Client: The target is an acyl carrier protein from Nocardiopsaceae, a small helical protein that carries growing acyl chains during biosynthesis. The sequence may be one domain of it. The binder is an antibody Fv, a VH paired with a VL, and residues are numbered sequentially along each chain.
Target sequence: MSEAYDLLVDRLTNQLGLDRDEIGPDMTFEELRLDSFAMVELGLMLHEELGVFLFEEFDPQTTLAQAAERMSHTTNESAQEQQ
Starting Fv, VH then VL: VH: EVQLQQSGPELVKPGASVKMSCKASGYSFTAYNIHWVKQKPGQGLEWIGYINPRNDKTKYNEKFKGKATLTSDKSSSTAYMELSSLTSEDSAVYYCARQPSFKYWGQGTLVTVSA VL: DIVMTQSPATLSVTPGDRVSLSCRASQSVGISVHWYRQKSHESPRLLIKYASFLASGIPSRFSGSGSGSDFTLSINSVEPEDVGVYYCQNNHGLPYTFGSGTKLEIK

Backbone model:
Amino acid sequence: MSEAYDLLVDRLTNQLGLDRDEIGPDMTFEELRLDSFAMVELGLMLHEELGVFLFEEFDPQTTLAQAAERMSHTTNESAQEQQ
Amino acid sequence: EVQLQQSGPELVKPGASVKMSCKASGYSFTAYNIHWVKQKPGQGLEWIGYINPRNDKTKYNEKFKGKATLTSDKSSSTAYMELSSLTSEDSAVYYCARQPSFKYWGQGTLVTVSA
Amino acid sequence: DIVMTQSPATLSVTPGDRVSLSCRASQSVGISVHWYRQKSHESPRLLIKYASFLASGIPSRFSGSGSGSDFTLSINSVEPEDVGVYYCQNNHGLPYTFGSGTKLEIK
Repeated sequence: MSEAYDLLVDRLTNQLGLDRDEIGPDMTFEELRLDSFAMVELGLMLHEELGVFLFEEFDPQTTLAQAAERMSHTTNESAQEQQ
Repeated sequence: EVQLQQSGPELVKPGASVKMSCKASGYSFTAYNIHWVKQKPGQGLEWIGYINPRNDKTKYNEKFKGKATLTSDKSSSTAYMELSSLTSEDSAVYYCARQPSFKYWGQGTLVTVSA
Repeated sequence: DIVMTQSPATLSVTPGDRVSLSCRASQSVGISVHWYRQKSHESPRLLIKYASFLASGIPSRFSGSGSGSDFTLSINSVEPEDVGVYYCQNNHGLPYTFGSGTKLEIK
């Protein structure tokens, strides 16, 4: 499990009230029954935590594994100094 | 930089099949779905479907089930669409685009179906 | 399928005009509407995502509003480069659907 995936699952369960037993990496946000308002809220929470704005990177057809991969990629880029 | 490079134009006969490609670069291919969109000359946009290159799952517009088949190849970072049993109604430009919010589009592949 | 109805079909304007383009969904889509502009012989370009969020690189003269079933794209001072066809897109559920477009042209 990546750190990004664990953070995502933590926010989905503890902030958005999802049941951890019903969460898996290949599920889409649509399959988790998250609507567009919840998606924006998740993006804002992740922006607060990671210092980057990610809400435009997720949509209902995004899987949790894809979301975690995008979060890890963006975090690494933000942590880099000058190129 | 993110790029989606599509294969070149196709001139094909009715009843044949055509397979076109969309090569992705500048990002993690498996992290994003690839969508396909049809545009007949001088007309609007019609969503065909998508493929998730991480797990090869697909979703299709019901209108295109049996017409379009979406596949991908992780090793070449390339998505493919095959159109079967071509008719003049299939003459169009076909775009690939990256989810979400289709910020990145390929340049389009023109398919002309002519006797 | 969610039908996206755009109006007007064609809008002829003078540079500097303020314009509004309408998009109505056949059922509630929350804020899951994106807007695109397509110039002749080009791929569509994303302008607005999730009804009101300006896409990166898009001039601030573009804005979007609405939620539920009624959405508006506004250009507060039209420039000649804004000529093209504007499409709204349902992103609420599959199949994704596009409106029929509003053609913006300069008088």
Where does the starting design sit?

Consultant: On an acidic, mostly polar face. VH S28, T30, A31, Y32 and N33 meet target E57, Q61, Q66, E69 and R70; VH Y50 and N52 reach Q61 and Q66; and VH Q99 and P100 cover E57, F58, D59 and Q61. VL I31 and S32 touch S36 and F37, K49 pairs with E56, Y50 and F53 pack on F55, and L94 rests on Q61. Structures and outcomes alike are computed, not measured: each mutation's effect is inferred from how a structure prediction model scores the interface.

Client: Trial 1 is VH Y32→I/Y50→L. Does this variant outperform the best design so far, here the starting one?

Consultant: No, it is predicted to underperform by a wide margin, so the starting design stays. In CDR-H1, Y32 hydrogen-bonds to target E57 and packs on R70; in CDR-H2, Y50 hydrogen-bonds to and packs on Q61. With I and L there, the model finds no placement it trusts. Both mutations remove an aromatic ring and a hydroxyl, a likely cost on this polar surface, but the pair can't be split.

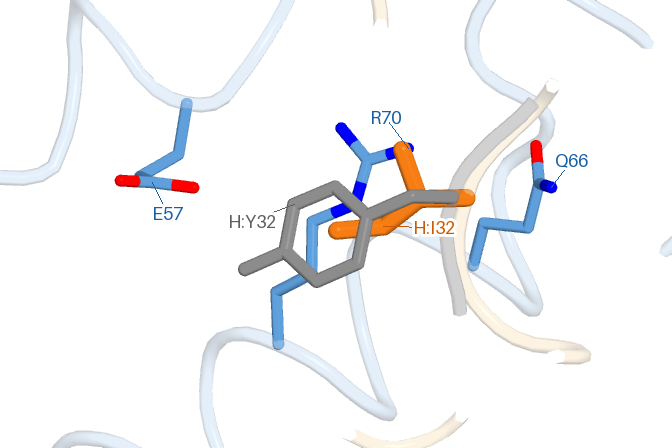
VH Y32→I laid onto the earlier pose, near target E57, Q66 and R70; old side chain gray, new one orange, target residues blue. Throughout, dashed lines are the polar contacts of just the one model drawn; some don't hold up in repeat predictions, and the text doesn't count them.

Client: Trial 2 combines VH Y50→L with VL G30→Y/Y50→S. Would you expect it to loosen the binder's hold on the target?

Consultant: Yes, the predicted hold loosens greatly, and the starting design stays. VH Y50 has its Q61 contacts, VL G30 only grazes S36 and F37, and VL Y50 packs on F55 and hydrogen-bonds to the backbone of F58. None of the replacements can be placed with confidence. S is probably too small to cover F55 as Y does, though the blame can't be divided among the three.

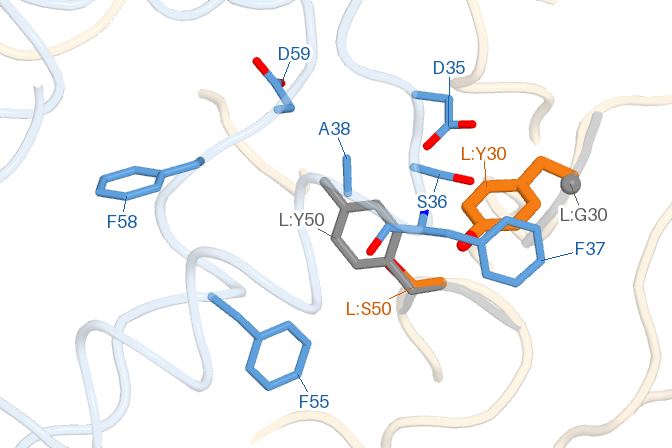
VL G30→Y/Y50→S laid onto the earlier pose, near target D35, S36, F37, A38, F55, F58 and D59.

Client: Trial 3 is VL K49→P, in the framework. Does binding survive it intact?

Consultant: No, predicted binding weakens severely, and the best design so far is unchanged. K49 packs on target E56 and forms a salt bridge with it. P has no charge to offer E56, which plausibly explains much of the loss. This mutation stands alone, so the result belongs to it, even though the variant's own pose is too uncertain to read.

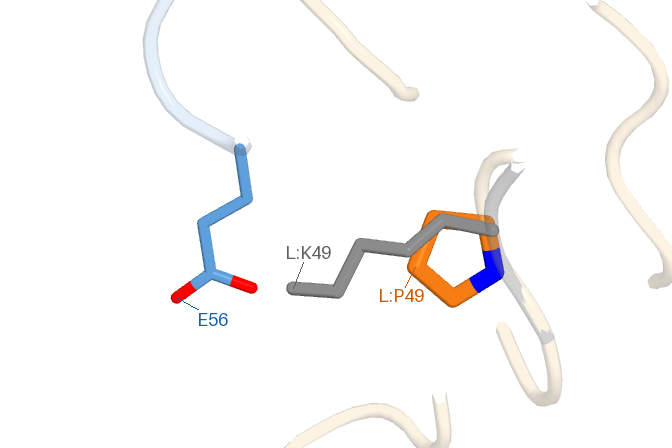
VL K49→P laid onto the earlier pose, beside target E56.

Client: Trial 4 is VH T30→I. Is predicted binding tightened or loosened?

Consultant: Loosened, by the look of the prediction, so T30 stays. In CDR-H1, T30 hydrogen-bonds to E69 and, through its backbone, to Q66. I30 loses both and merely brushes Q66. A greasy side chain has no polar group for charged E69, which probably accounts for the drop.

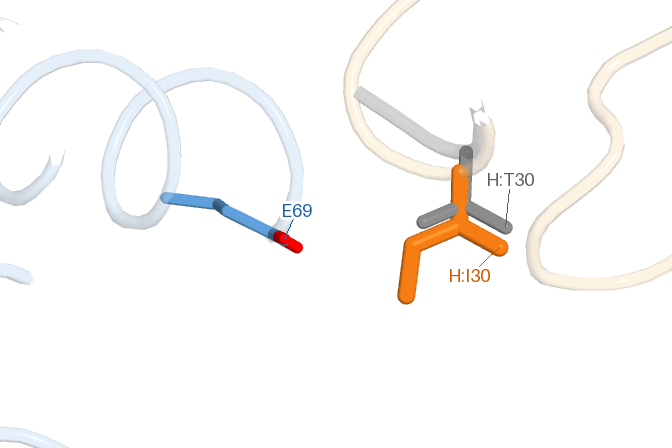
VH T30→I near target E69.

Client: Trial 5 pairs VH Y50→F with VL S32→Q. Does it strengthen binding?

Consultant: No, binding is predicted to get weaker, and the starting design remains the best so far. F50 still packs on target Q61 but, lacking the hydroxyl, loses the hydrogen bond. VL Q32 gives up S32's hydrogen bond to S36 and only skims P60, while neighbouring VL I31 no longer packs on F37. Which loss matters most can't be told from this pair.

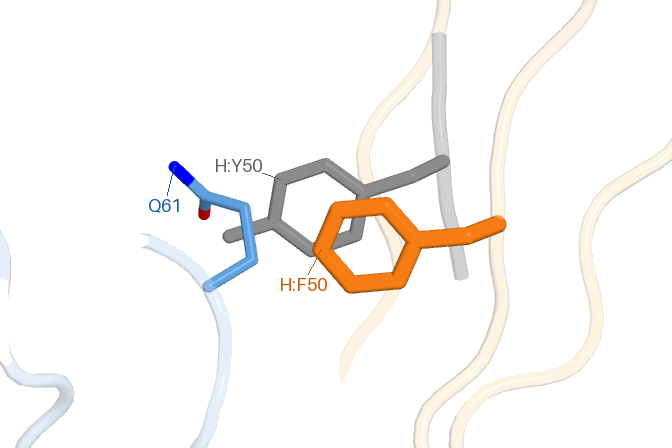
VH Y50→F near target Q61.

Client: Trial 6 is VH Y50→I with VL G93→H. Should I expect it to leave binding intact, or change it?

Consultant: Leave it about intact, according to the prediction; with no gain, the starting design is kept. I50 packs on Q61 without Y50's hydrogen bond, but VH K59 now hydrogen-bonds to Q61, which may compensate. VH P100 stops packing on F58. VL H93, like G93, makes only slight contact with E30. So the Y50 hydrogen bond doesn't look indispensable.

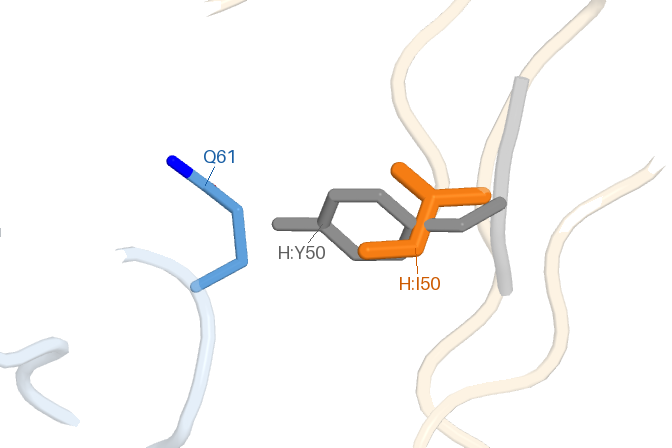
VH Y50→I near target Q61.

Client: Trial 7 is VH T30→N/A31→H. Does this variant outperform the best design so far?

Consultant: No, the model expects it to do far worse, and it is dropped. T30 brings its bonds to Q66 and E69; A31 packs on E69 and hydrogen-bonds through its backbone to R70. The new pair has no dependable pose, so its contacts can't be compared. N is still polar, so chemistry alone gives no clear reason, and neither mutation can be singled out.

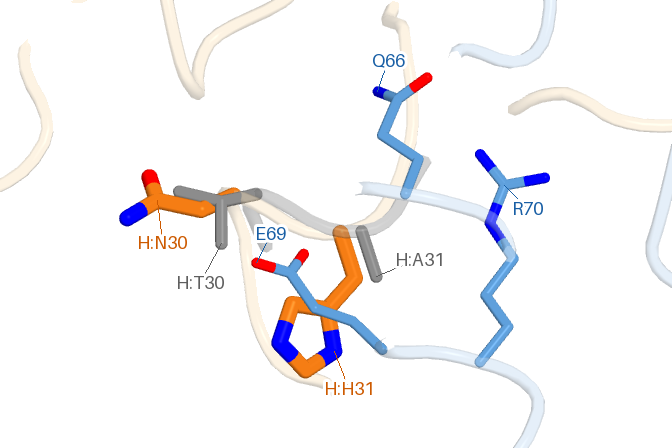
VH T30→N/A31→H near target Q66, E69 and R70.

Client: Trial 8 joins VH K57→R/S101→Q with VL N91→D. Would you expect it to loosen the hold?

Consultant: No, it is predicted to tighten it, and this variant becomes the best design so far. In CDR-H2, K57 has no steady contact, whereas R57 forms a salt bridge with target E31. In CDR-H3, S101 grazes E56, and Q101 grazes E56 and F58. VL D91 puts a negative charge near D59, which looks unhelpful by itself. The new salt bridge is the most plausible gain, but no trial isolates it.

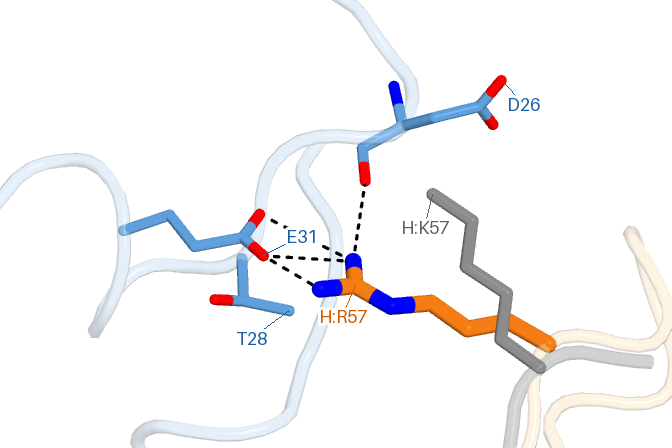
VH K57→R near target D26, T28 and E31.

Client: Trial 9 builds on that design with VH A31→K/P100→T. Does binding survive intact?

Consultant: No, predicted binding weakens drastically, and the trial 8 design stands. A31 packs on E69 and bonds to R70 through its backbone; P100 packs on E57, F58 and D59. The variant yields no reliable pose. T is more polar than P and may suit F58 less well, but K31 could equally be at fault.

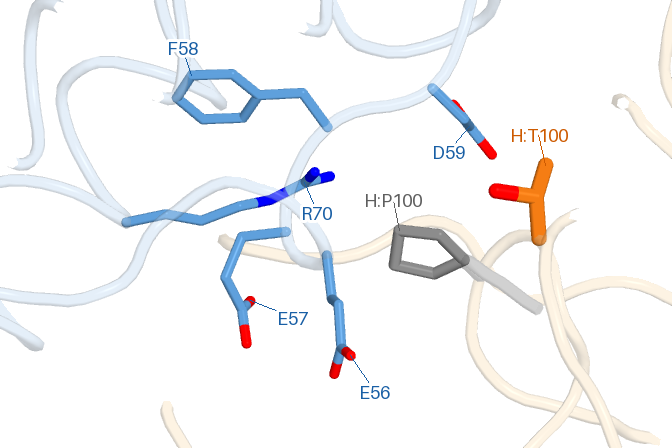
VH P100→T laid onto the earlier pose, near target E56, E57, F58, D59 and R70.

Client: Trial 10 is VH N33→T. Tightened or loosened?

Consultant: Loosened, the prediction suggests, so N33 is retained. In CDR-H1, N33 hydrogen-bonds to Q66 and to the backbone of Q61. T33 makes neither bond and has only glancing contact with Q66 and R70. T is smaller and lacks N's amide, so it probably can't serve both partners.

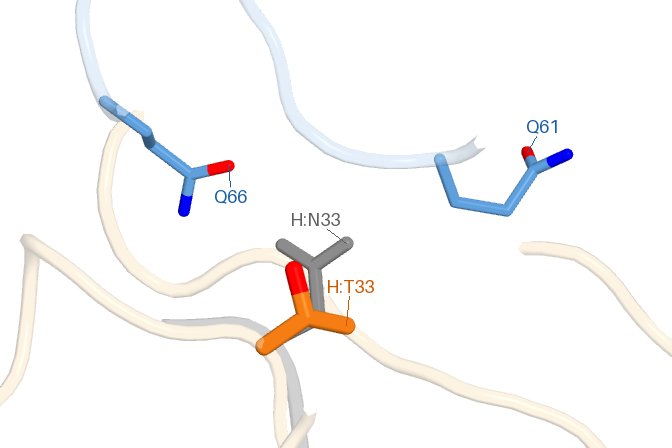
VH N33→T near target Q61 and Q66.

Client: Trial 11 is VH Y32→K. Does it strengthen binding?

Consultant: No, binding is predicted to become much weaker, and Y32 stays. In the current best, Y32 hydrogen-bonds to E57 and packs on both E57 and R70. K32 leaves the model without a trustworthy pose. Its positive charge might seem to suit E57, but it gives up the aromatic ring, as I did in trial 1. That shared loss is a reasonable explanation.

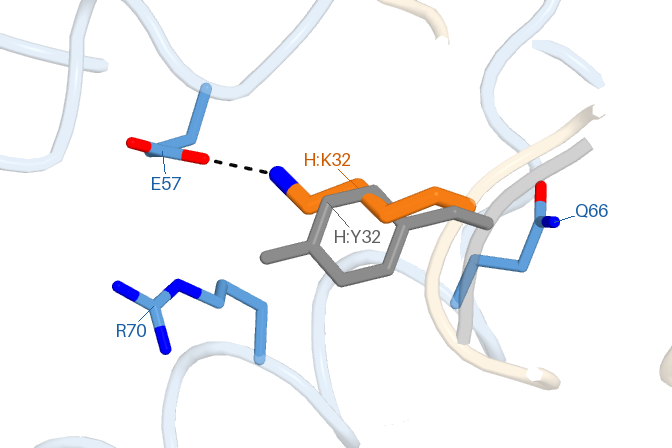
VH Y32→K near target E57, Q66 and R70.

Client: Trial 12 is VL V29→I/S32→N. Leave binding intact, or change it?

Consultant: Change it, for the better, in the model's estimate; this becomes the best design so far. Both sit in CDR-L1. Position 29 has no steady target contact before or after. S32 only grazes S36 in this design, and N32 grazes S36 and P60. Such small differences don't really explain the gain, and it can't be assigned to either mutation.

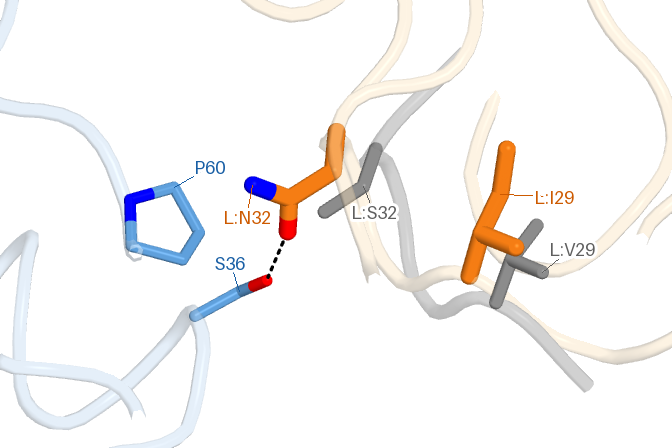
VL V29→I/S32→N near target S36 and P60.

Client: Trial 13 is VL S56→N. Does it outperform the best design so far?

Consultant: No, the two are predicted to perform alike, so S56 is kept. In CDR-L2, S56 hydrogen-bonds to the backbone of Q82, almost at the target's C-terminal end. N56 loses that contact at no visible cost, so the bond probably contributes little.

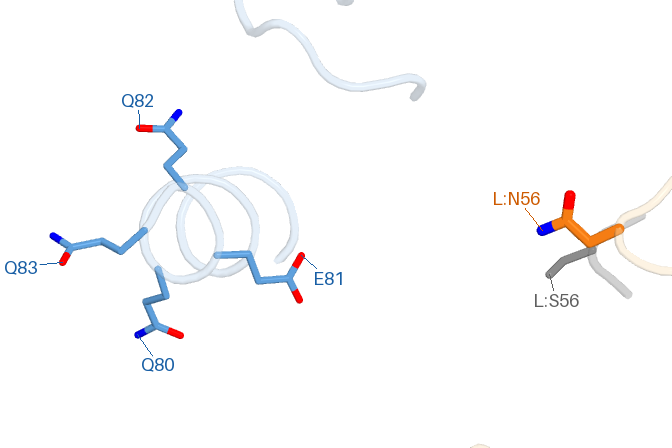
VL S56→N near target Q80, E81, Q82 and Q83.

Client: Trial 14 is VH A31→S/R98→H/Q101→Y. Would you expect it to loosen the hold?

Consultant: Yes, by a large amount in the prediction, and the trial 12 design stays. S31 keeps A31's contacts and adds a backbone hydrogen bond to E69. Position 98 touches nothing steadily in either version. Y101 swaps Q101's hydrogen bond to the backbone of E56 for one to E57. Elsewhere, VH Q99 loses its bond to T62, VL Y50 its bond to the backbone of F58, and VL Y96 its packing on Q61. Those losses fit the direction, but don't show which mutation causes so large a fall.

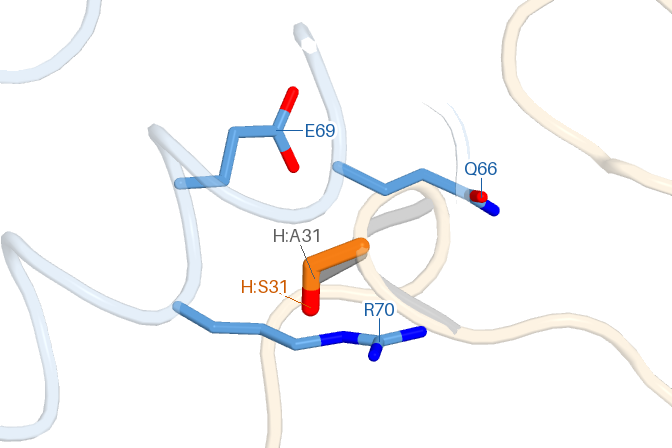
VH A31→S near target Q66, E69 and R70.

Client: Trial 15 is VL G30→F. Does binding survive intact?

Consultant: Yes, about intact by prediction, but with no improvement G30 is kept. G30 scarcely meets S36, while F30 packs on S36 and V40. Meanwhile VL F53 stops packing on F55. Gain and loss may simply offset each other.

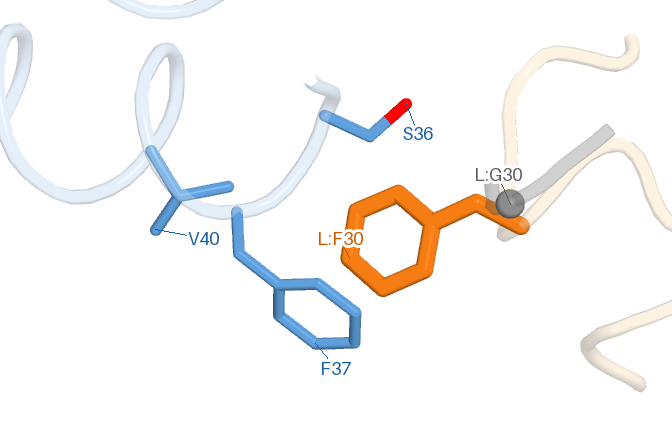
VL G30→F near target S36, F37 and V40.

Client: Trial 16 is VH Q99→D. Tightened or loosened?

Consultant: Tightened, by the look of the prediction, and it becomes the best design so far. In CDR-H3, Q99 hydrogen-bonds to D59 and T62 and packs on D59 and Q61. D99 trades these for a salt bridge with R70, despite sitting near like-charged D59. VL F53 also loses its packing on F55. The pairing with R70 presumably outweighs those costs.

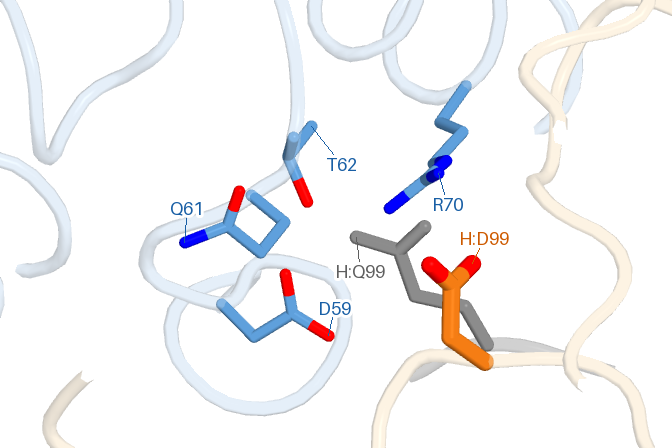
VH Q99→D near target D59, Q61, T62 and R70.

Client: That completes the trials. Which design is best overall?

Consultant: The trial 16 design, predicted to be far better than the start. It carries VH K57→R/Q99→D/S101→Q and VL V29→I/S32→N/N91→D.
Final Fv, VH then VL: VH: EVQLQQSGPELVKPGASVKMSCKASGYSFTAYNIHWVKQKPGQGLEWIGYINPRNDRTKYNEKFKGKATLTSDKSSSTAYMELSSLTSEDSAVYYCARDPQFKYWGQGTLVTVSA VL: DIVMTQSPATLSVTPGDRVSLSCRASQSIGINVHWYRQKSHESPRLLIKYASFLASGIPSRFSGSGSGSDFTLSINSVEPEDVGVYYCQNDHGLPYTFGSGTKLEIK

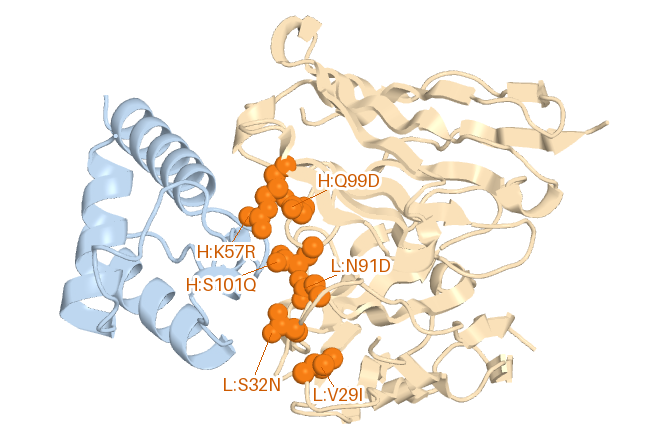
The whole final complex, target pale blue and binder pale orange, with side chains that differ from the start as orange spheres.

Client: So what does this target want from a binder?

Consultant: The predictions favor polar and aromatic side chains with well-placed charges. In VH, keep Y32 aromatic over R70, N33 for Q61 and Q66, and T30 for Q66 and E69. A31 is best left alone: H, K and S all accompany large losses, though never as single mutations. Y50 is less settled, since I is tolerated in one pair while F and L appear in weaker combinations.

Charge should match its partner. VL K49 answers E56, and VH D99 answers R70, the basic spot on this acidic face. VH R57 probably helps by reaching E31, and in the final model VH R54 pairs with D26. Keep VH P100 and VL Y50 over the F55 to D59 stretch, though their replacements were tested only in combinations.

Avoid greasy replacements at VH T30 and loss of charge at VL K49. VL G30 and S56 look like poor places to seek gains: F and N there change little. Whether any of these designs really binds remains unknown.